# Side-chain swaps in a minibinder against a Brachyspira anti-sigma factor antagonist

An exposed phenylalanine, one helical turn from a glycine, marks the binding site on this anti-sigma factor antagonist from Brachyspira. Around it lies a largely hydrophobic surface, bordered by serines and an aspartate. The binder is an 85-residue helical miniprotein. All structures and binding effects here are computational predictions, with no experimental measurement behind them.

Target: MEISVEELENNTSVIKLVGDIDVYTSSDLKDAINSQIDFGAKRIIIDMEDVYYIDSSGIGVFVFAIGSFKRVNGKIGIVKITENVRKVFELTKIISFFPIFMTVSDAIEKL

Starting design: SNEVLSFTQPELVRILLTLLRLLVPDVRARAAGRPRARRQRLVAAKKKHARVFARKVLRAVPDRRLRRRVRRGLRRAVRRISALA

The two are predicted to dock like this:
Amino acid sequence: MEISVEELENNTSVIKLVGDIDVYTSSDLKDAINSQIDFGAKRIIIDMEDVYYIDSSGIGVFVFAIGSFKRVNGKIGIVKITENVRKVFELTKIISFFPIFMTVSDAIEKL
Amino acid sequence: SNEVLSFTQPELVRILLTLLRLLVPDVRARAAGRPRARRQRLVAAKKKHARVFARKVLRAVPDRRLRRRVRRGLRRAVRRISALA
């Protein structure tokens, strides 16, 4: 899985993911999110356009990211979620905890 | 609000138990057609992560009845995916 980070104004970071979020890659995602929190990000936007698979380890990263952002009064949102990944968020009933947007611009405006 | 972004103890346990139930079909699909050594590595990795996630849930869930459900669900899931190695 490749992870790229773009830092935007107003303490906003966009984390773009390419590939599977699974038992072999989920720790890299966790570290990327925590690094942005440590660097002062108040809003993290996860771009999932190129993510077509997520397992329980990946869902775990998102579940515990909510707690991390609550502690720093930050916000996390998702853009461009794919159908298969969205289904897993729905089945596990965590989708309501993550605002979902069609574009990064929408996320910046509405987060 | 921040309340929308947090989980109650029952919600966190429900999320974990749902993921544990999904684990068996996920492992079966990803192990299909793989050599034995590859299946064994996959199963070991999935078991390790399931235990890590369950430990994190148990730290957040003091309720004794919910903790017993977590432990039972974990034990069942580990047993079932071990059979796929």

The binder's opening loop lays L5 and F7 against target F97. Its first helix sets I15 against target I94 and L19 against target S56, I59 and T92, while its second spans the surface from target V23 to F64. Each variant is built on and compared with the incumbent, the best design so far.

## N2S+I15Q+R30V

Following N2S+I15Q+R30V, the complex is predicted to be far less stable. In the first helix, binder I15 rests on target I94 and binder R30 on target Y53, while loop residue N2 has no lasting contact. The variant cannot be placed reliably. A polar glutamine facing isoleucine is a plausible cost, though its effect is not separated from the others.

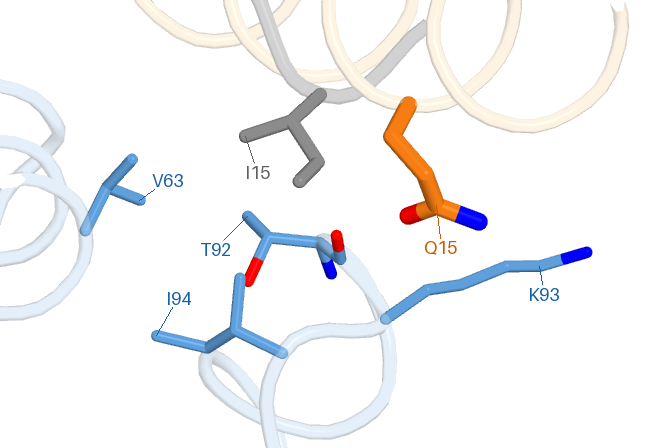
I15Q beside target V63, T92, K93 and I94, with the old side chain gray, the new one orange and target residues blue. The close-ups each come from a single predicted structure, whose polar contacts are dashed; the text goes by what most predictions agree on, which may be fewer bonds.

## E11K+K46D

Versus the incumbent, E11K+K46D is predicted to be much the weaker binder. Binder K46, in the second helix, lies against target V23 and forms a salt bridge with D55, whereas binder E11 only grazes target F97. No dependable arrangement emerges, but an aspartate at 46 would presumably turn attraction to that acid into repulsion.

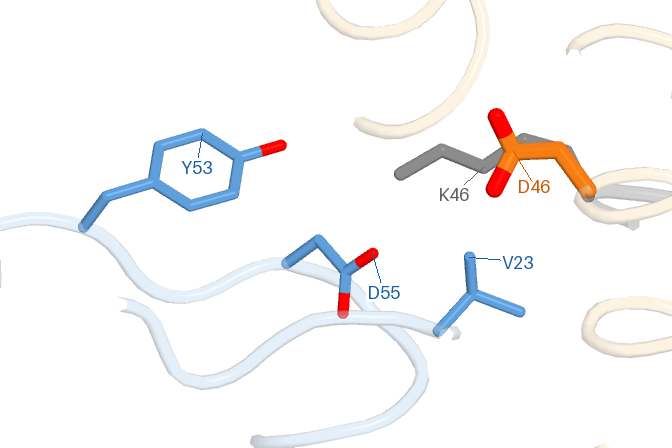
K46D laid onto the earlier design's pose, with target V23, Y53 and D55.

## I15F+R41M+F53Q

After I15F+R41M+F53Q, the binder is expected to bind far more loosely. Binder F53 covers target G60 and F64 from the second helix, I15 meets target I94, and R41 skims target Y24. The new contacts are uncertain. Crowding at 15 and lost hydrophobic cover at 53 could each contribute.

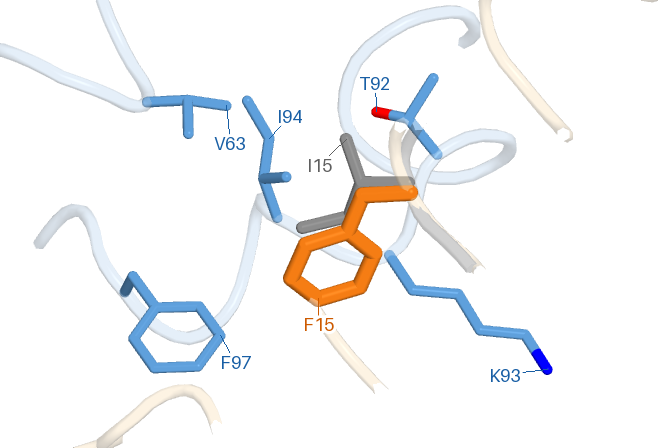
I15F laid onto the earlier design's pose, among target V63, T92, I94 and F97.

## F53Y

F53Y is expected to weaken the complex greatly. It adds just a hydroxyl to the binder ring lying over target G60 and F64, yet the variant has no well-defined binding mode. A buried hydroxyl needs a hydrogen-bond partner, and with these neighbours it may fail to reach one.

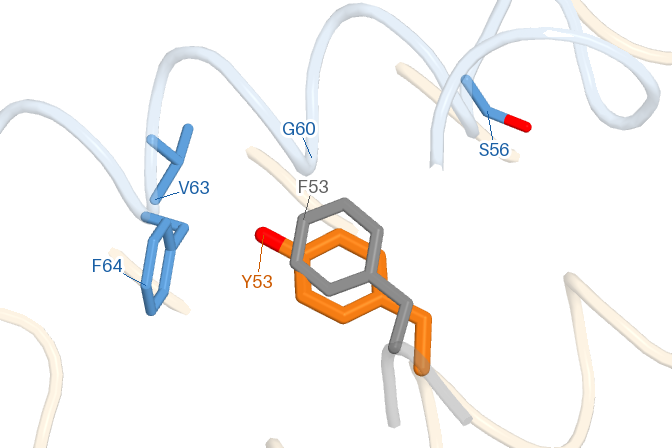
F53Y with target S56, G60, V63 and F64.

## L19F+L42S+F53E

It would seem that L19F+L42S+F53E leaves predicted affinity far lower. Binder L19 fits against target S56, I59 and T92, and L42 brushes target Y24. Glutamate at binder 53 would bring a charge to the nonpolar patch at target G60 and F64. That looks costly, but the variant's placement is unresolved and the other swaps may share the blame.

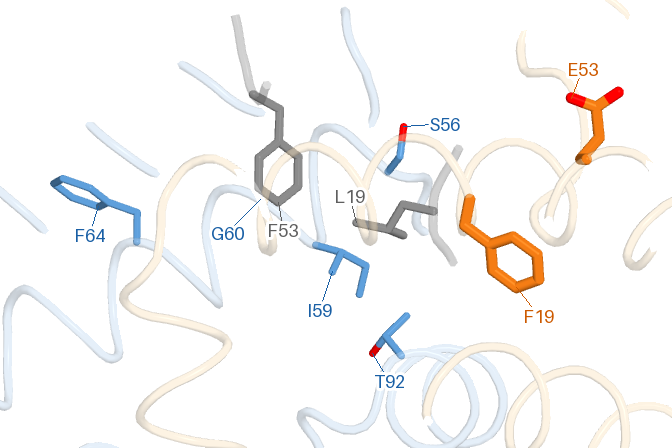
L19F and F53E with target S56, I59, G60, F64 and T92.

## S6A+F53V

Following S6A+F53V, the modelled complex is much less stable. Binder S6 makes only glancing contact with target I66, K70 and F97, so suspicion falls on position 53. A short, branched valine may be unable to cover target G60 and F64 as the ring does, although there is no trustworthy structure to confirm it.

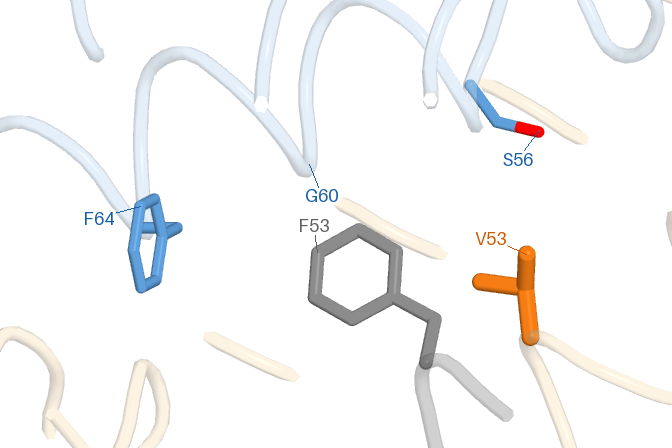
F53V with target S56, G60 and F64.

## S6G

Versus the incumbent, S6G is predicted to be an equally good binder. Like the serine, this loop glycine lightly touches target I66, K70 and F97, and it also brushes G67. The serine side chain appears to contribute little here. The swap is not kept.

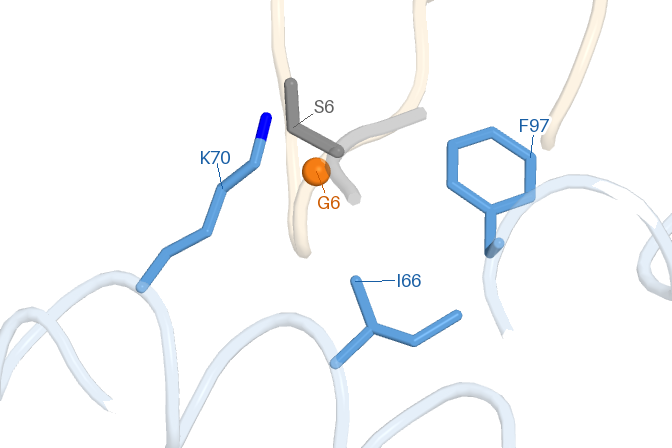
S6G near target I66, K70 and F97.

## H49E+F53L

After H49E+F53L, predicted binding is far looser. Binder H49 leans on target V23 and S57, one helical turn from binder F53, so neighbouring rings disappear together. The replacements cannot be located with confidence. Glutamate may sit poorly near the target's acidic loop, but the result does not tell the two swaps apart.

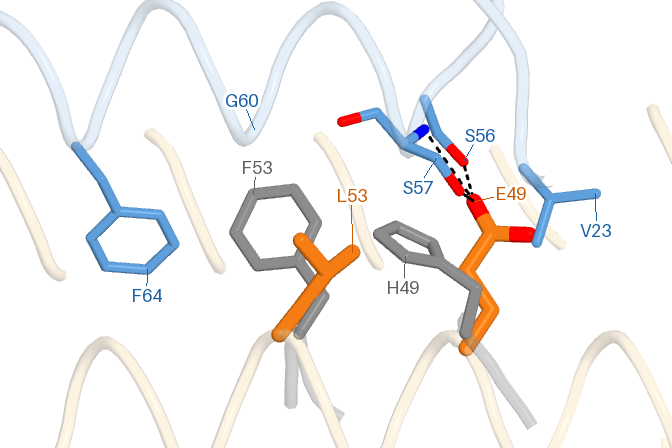
H49E and F53L with target V23, S56, S57, G60 and F64.

## V4W+V57I

V4W+V57I is expected to weaken the complex. Binder V4, in the loop, has no persistent partner, and V57, in the second helix, just reaches target F64. Both swaps add bulk and the variant's position becomes uncertain. These sparse contacts do not explain the loss.

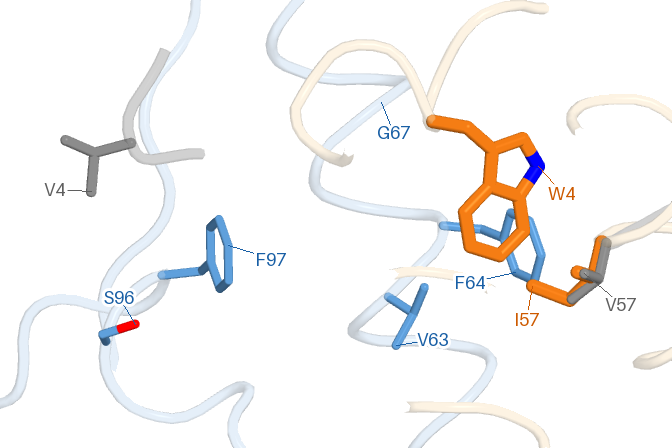
V4W and V57I laid onto the earlier design's pose, with target V63, F64, G67 and F97.

## K46Y+F53Y

It would seem that K46Y+F53Y leaves predicted affinity far higher, and this variant becomes the incumbent. Binder Y46 keeps the contact with target V23 and replaces the salt bridge to D55 with packing and a hydrogen bond. Binder Y53 still covers target G60 and F64, now also meeting S57 and hydrogen-bonding to the backbone of S57 and V61.

Elsewhere, binder D26 and R30 let go of target Y53, and D26 settles against target D55 and hydrogen-bonds to S56. Since F53Y alone fares badly, K46Y makes the difference between those two variants, perhaps by seating the helix where the hydroxyl at 53 finds partners. K46Y is untested without F53Y.

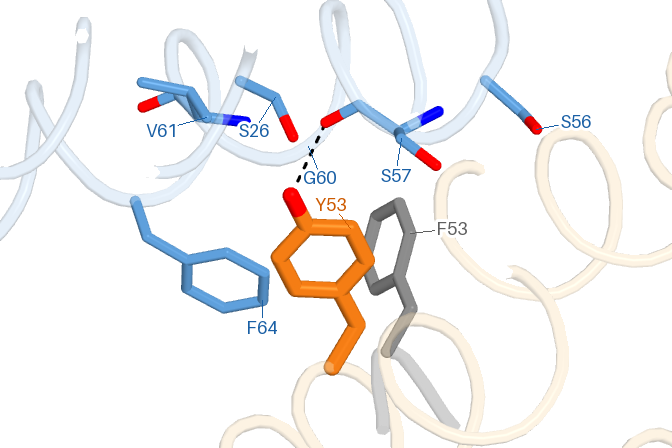
F53Y with target S26, S56, S57, G60, V61 and F64.

## D26E

Following D26E, the complex is computed to be more stable, and the swap is carried forward. This first-helix acid keeps its hydrogen bonds to the side chain and backbone of target S56 and now also presses against that residue. It remains near the like-charged target D55, which gains a salt bridge from binder R30. The extra methylene plausibly lets the carboxylate reach its partner more comfortably.

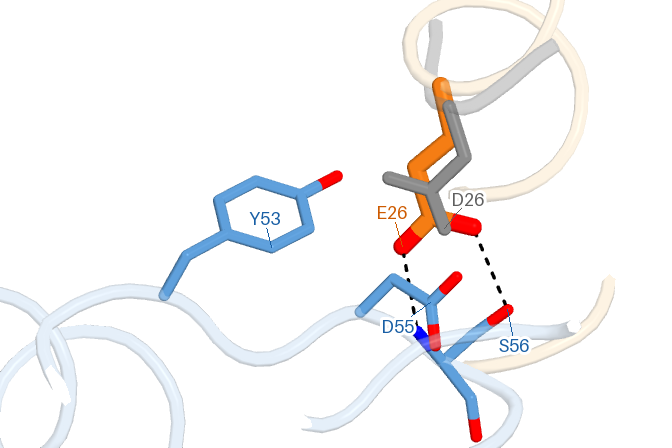
D26E with target Y53, D55 and S56.

## L42I

Versus the incumbent, L42I is expected to bind about equally well, and is set aside. Binder L42 now rests on target Y24, which isoleucine only grazes. The salt bridge from binder R30 to target D55 also goes, suggesting that neither contact is decisive.

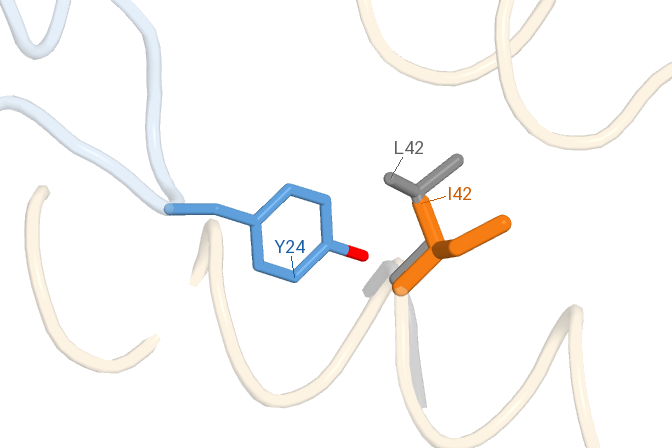
L42I beside target Y24.

## S6F+Y46N

After S6F+Y46N, the binder is predicted to bind more loosely. Binder F6 gives up serine's hydrogen bond to target K70 and lies against K70 and F97. Binder N46 retains target V23 but loses D55, and binder R30 leaves target D22 and D55. A new hydrogen bond from the binder's L19 backbone to target S56 does not offset these changes. A weaker hold on the acidic loop is a reasonable explanation, though neither swap is isolated.

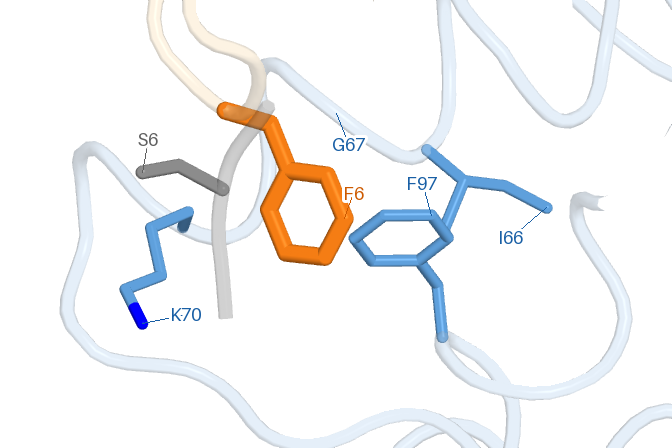
S6F with target I66, G67, K70 and F97.

## E11D+L19R

E11D+L19R is expected to weaken the complex severely. Binder E11 is peripheral, just reaching target F97, but L19 nestles against target S56, I59 and T92. The variant finds no convincing fit, possibly because a long, charged arginine cannot be accommodated in that mostly nonpolar space.

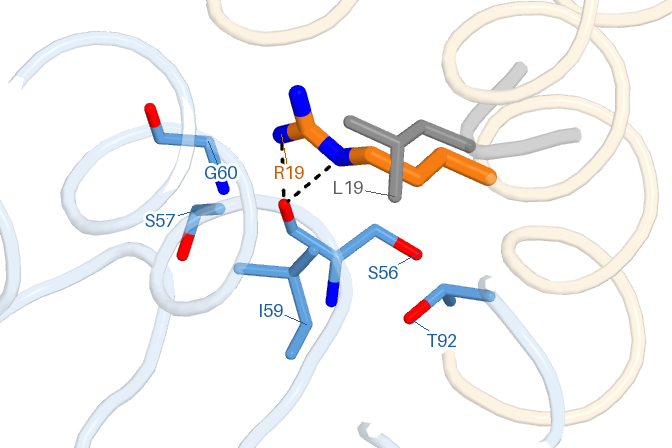
L19R among target S56, S57, I59, G60 and T92.

## L5G+L42I+Y53L

It would seem that L5G+L42I+Y53L leaves predicted affinity about where it was, so the incumbent stays. Binder G5 loses target F97, I42 eases off target Y24, and L53 only skims target S56, G60 and F64, without tyrosine's bond to the S57 backbone. Meanwhile binder H49 trades a hydrogen bond to the target's V23 backbone for bonds to S56 and the S57 backbone. That rearrangement may compensate, and tyrosine at 53 appears dispensable in this setting.

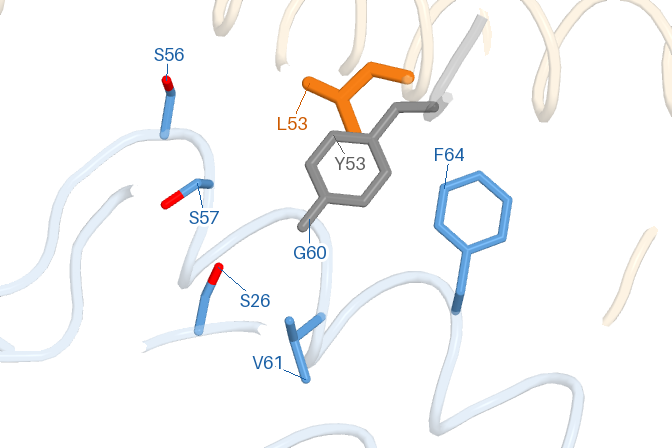
Y53L with target S56, S57, G60, V61 and F64.

## N2S

Following N2S, the modelled complex is about equally stable, and the swap is dropped. Binder N2 faintly touches target K75, while serine has no regular contact. This fits a loop tip that contributes little to the interface.

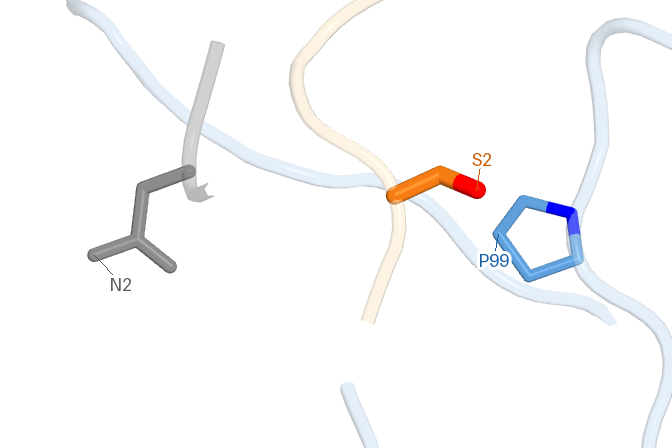
N2S near target P99, with the old binder laid onto the new pose.

## S1Y+L12Y+Y53V

Versus the incumbent, S1Y+L12Y+Y53V is predicted to be a far weaker binder. Binder position 1 stays unengaged, and Y12 in the first helix presses on target V63 and F64, which leucine only brushes. Binder V53 keeps target F64 but loses G60 and S57, including the backbone hydrogen bond. Binder K56 also ends up near the like-charged target K30. Valine again may be too short, although the bulk at 12 could also disturb the fit.

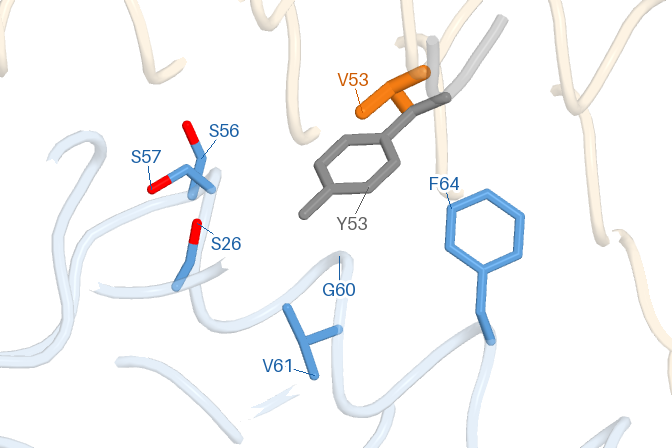
Y53V with target S56, S57, G60, V61 and F64.

## S6G+L22M+L23A

After S6G+L22M+L23A, the binder is expected to bind tighter, and all three swaps enter the incumbent. In the first helix, M22 exchanges leucine's contact with target L91 for S56 and T92, while binder L19 releases T92. Binder A23, like the leucine before it, hardly reaches target S56.

In the loop, G6 loses serine's hydrogen bond to target K70, but binder E3 forms a salt bridge with that lysine. Binder L5 gains target F64 and a backbone-to-backbone hydrogen bond with G67. Flexible methionine and glycine may help both regions settle. S6G alone is neutral in the starting design, and the credit here belongs to the combination.

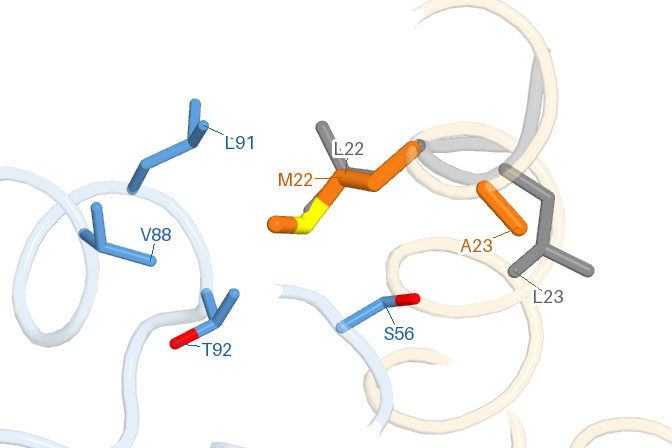
L22M and L23A with target S56, V88, L91 and T92.

## F7S+I15Q

F7S+I15Q is expected to weaken the complex sharply, and is not kept. Binder F7 covers target V63, I66 and F97, while I15 meets target V63 and I94. Serine holds none of these, and glutamine merely grazes target F97. Binder L5 picks up target V63 but loses its backbone bond to G67. The likely cost is the loss of hydrophobic cover on this patch, with each swap's share unknown.

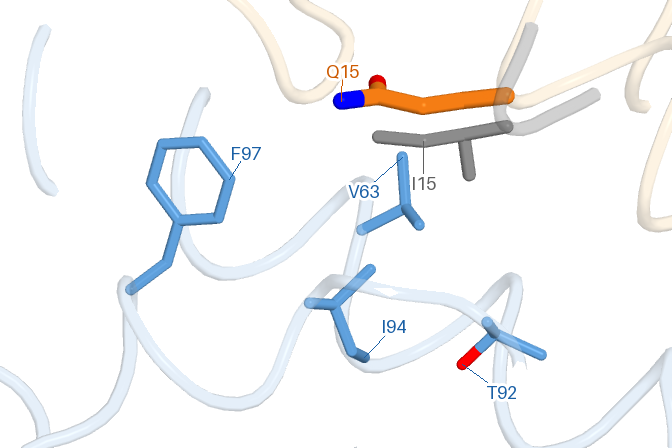
I15Q with target V63, T92, I94 and F97.

## The final design and what the target wants

The best design overall carries S6G+L22M+L23A+D26E+K46Y+F53Y. It is predicted to bind far better than the start, through a confidently modelled interface.

Final design: SNEVLGFTQPELVRILLTLLRMAVPEVRARAAGRPRARRQRLVAAYKKHARVYARKVLRAVPDRRLRRRVRRGLRRAVRRISALA

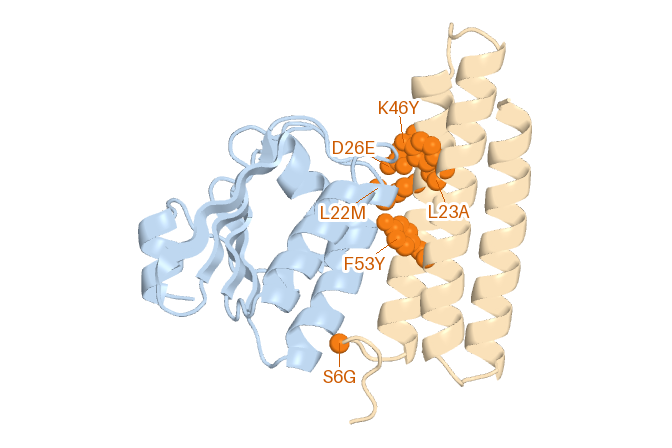
The whole final complex, with the target pale blue, the binder pale orange and side chains that differ from the start as orange spheres.

The predictions favor hydrophobic cover across the target's helical face: binder F7 and I15 over target V63, I66, I94 and F97, with binder L19 at target I59 and M22 at target T92. Glycine at binder 6 and alanine at 23 are supported in combination with that methionine.

At the polar edge, they favor side chains with enough reach both to pack and to hydrogen-bond. Glutamate at binder 26 serves target S56, tyrosine at 46 spans target V23 and D55, and histidine at 49 engages target S26 and S57. Over target G60 and F64, tyrosine at binder 53 is favored when Y46 accompanies it, and leucine is tolerated in one such variant.

The predictions argue against polar replacements at binder 7 and 15, arginine or phenylalanine at 19, aspartate or asparagine at 46, glutamate at 49, and valine, glutamine or glutamate at 53. Each of these cautions comes from combined swaps, and F53Y shows how much a side chain's predicted value can depend on its neighbours.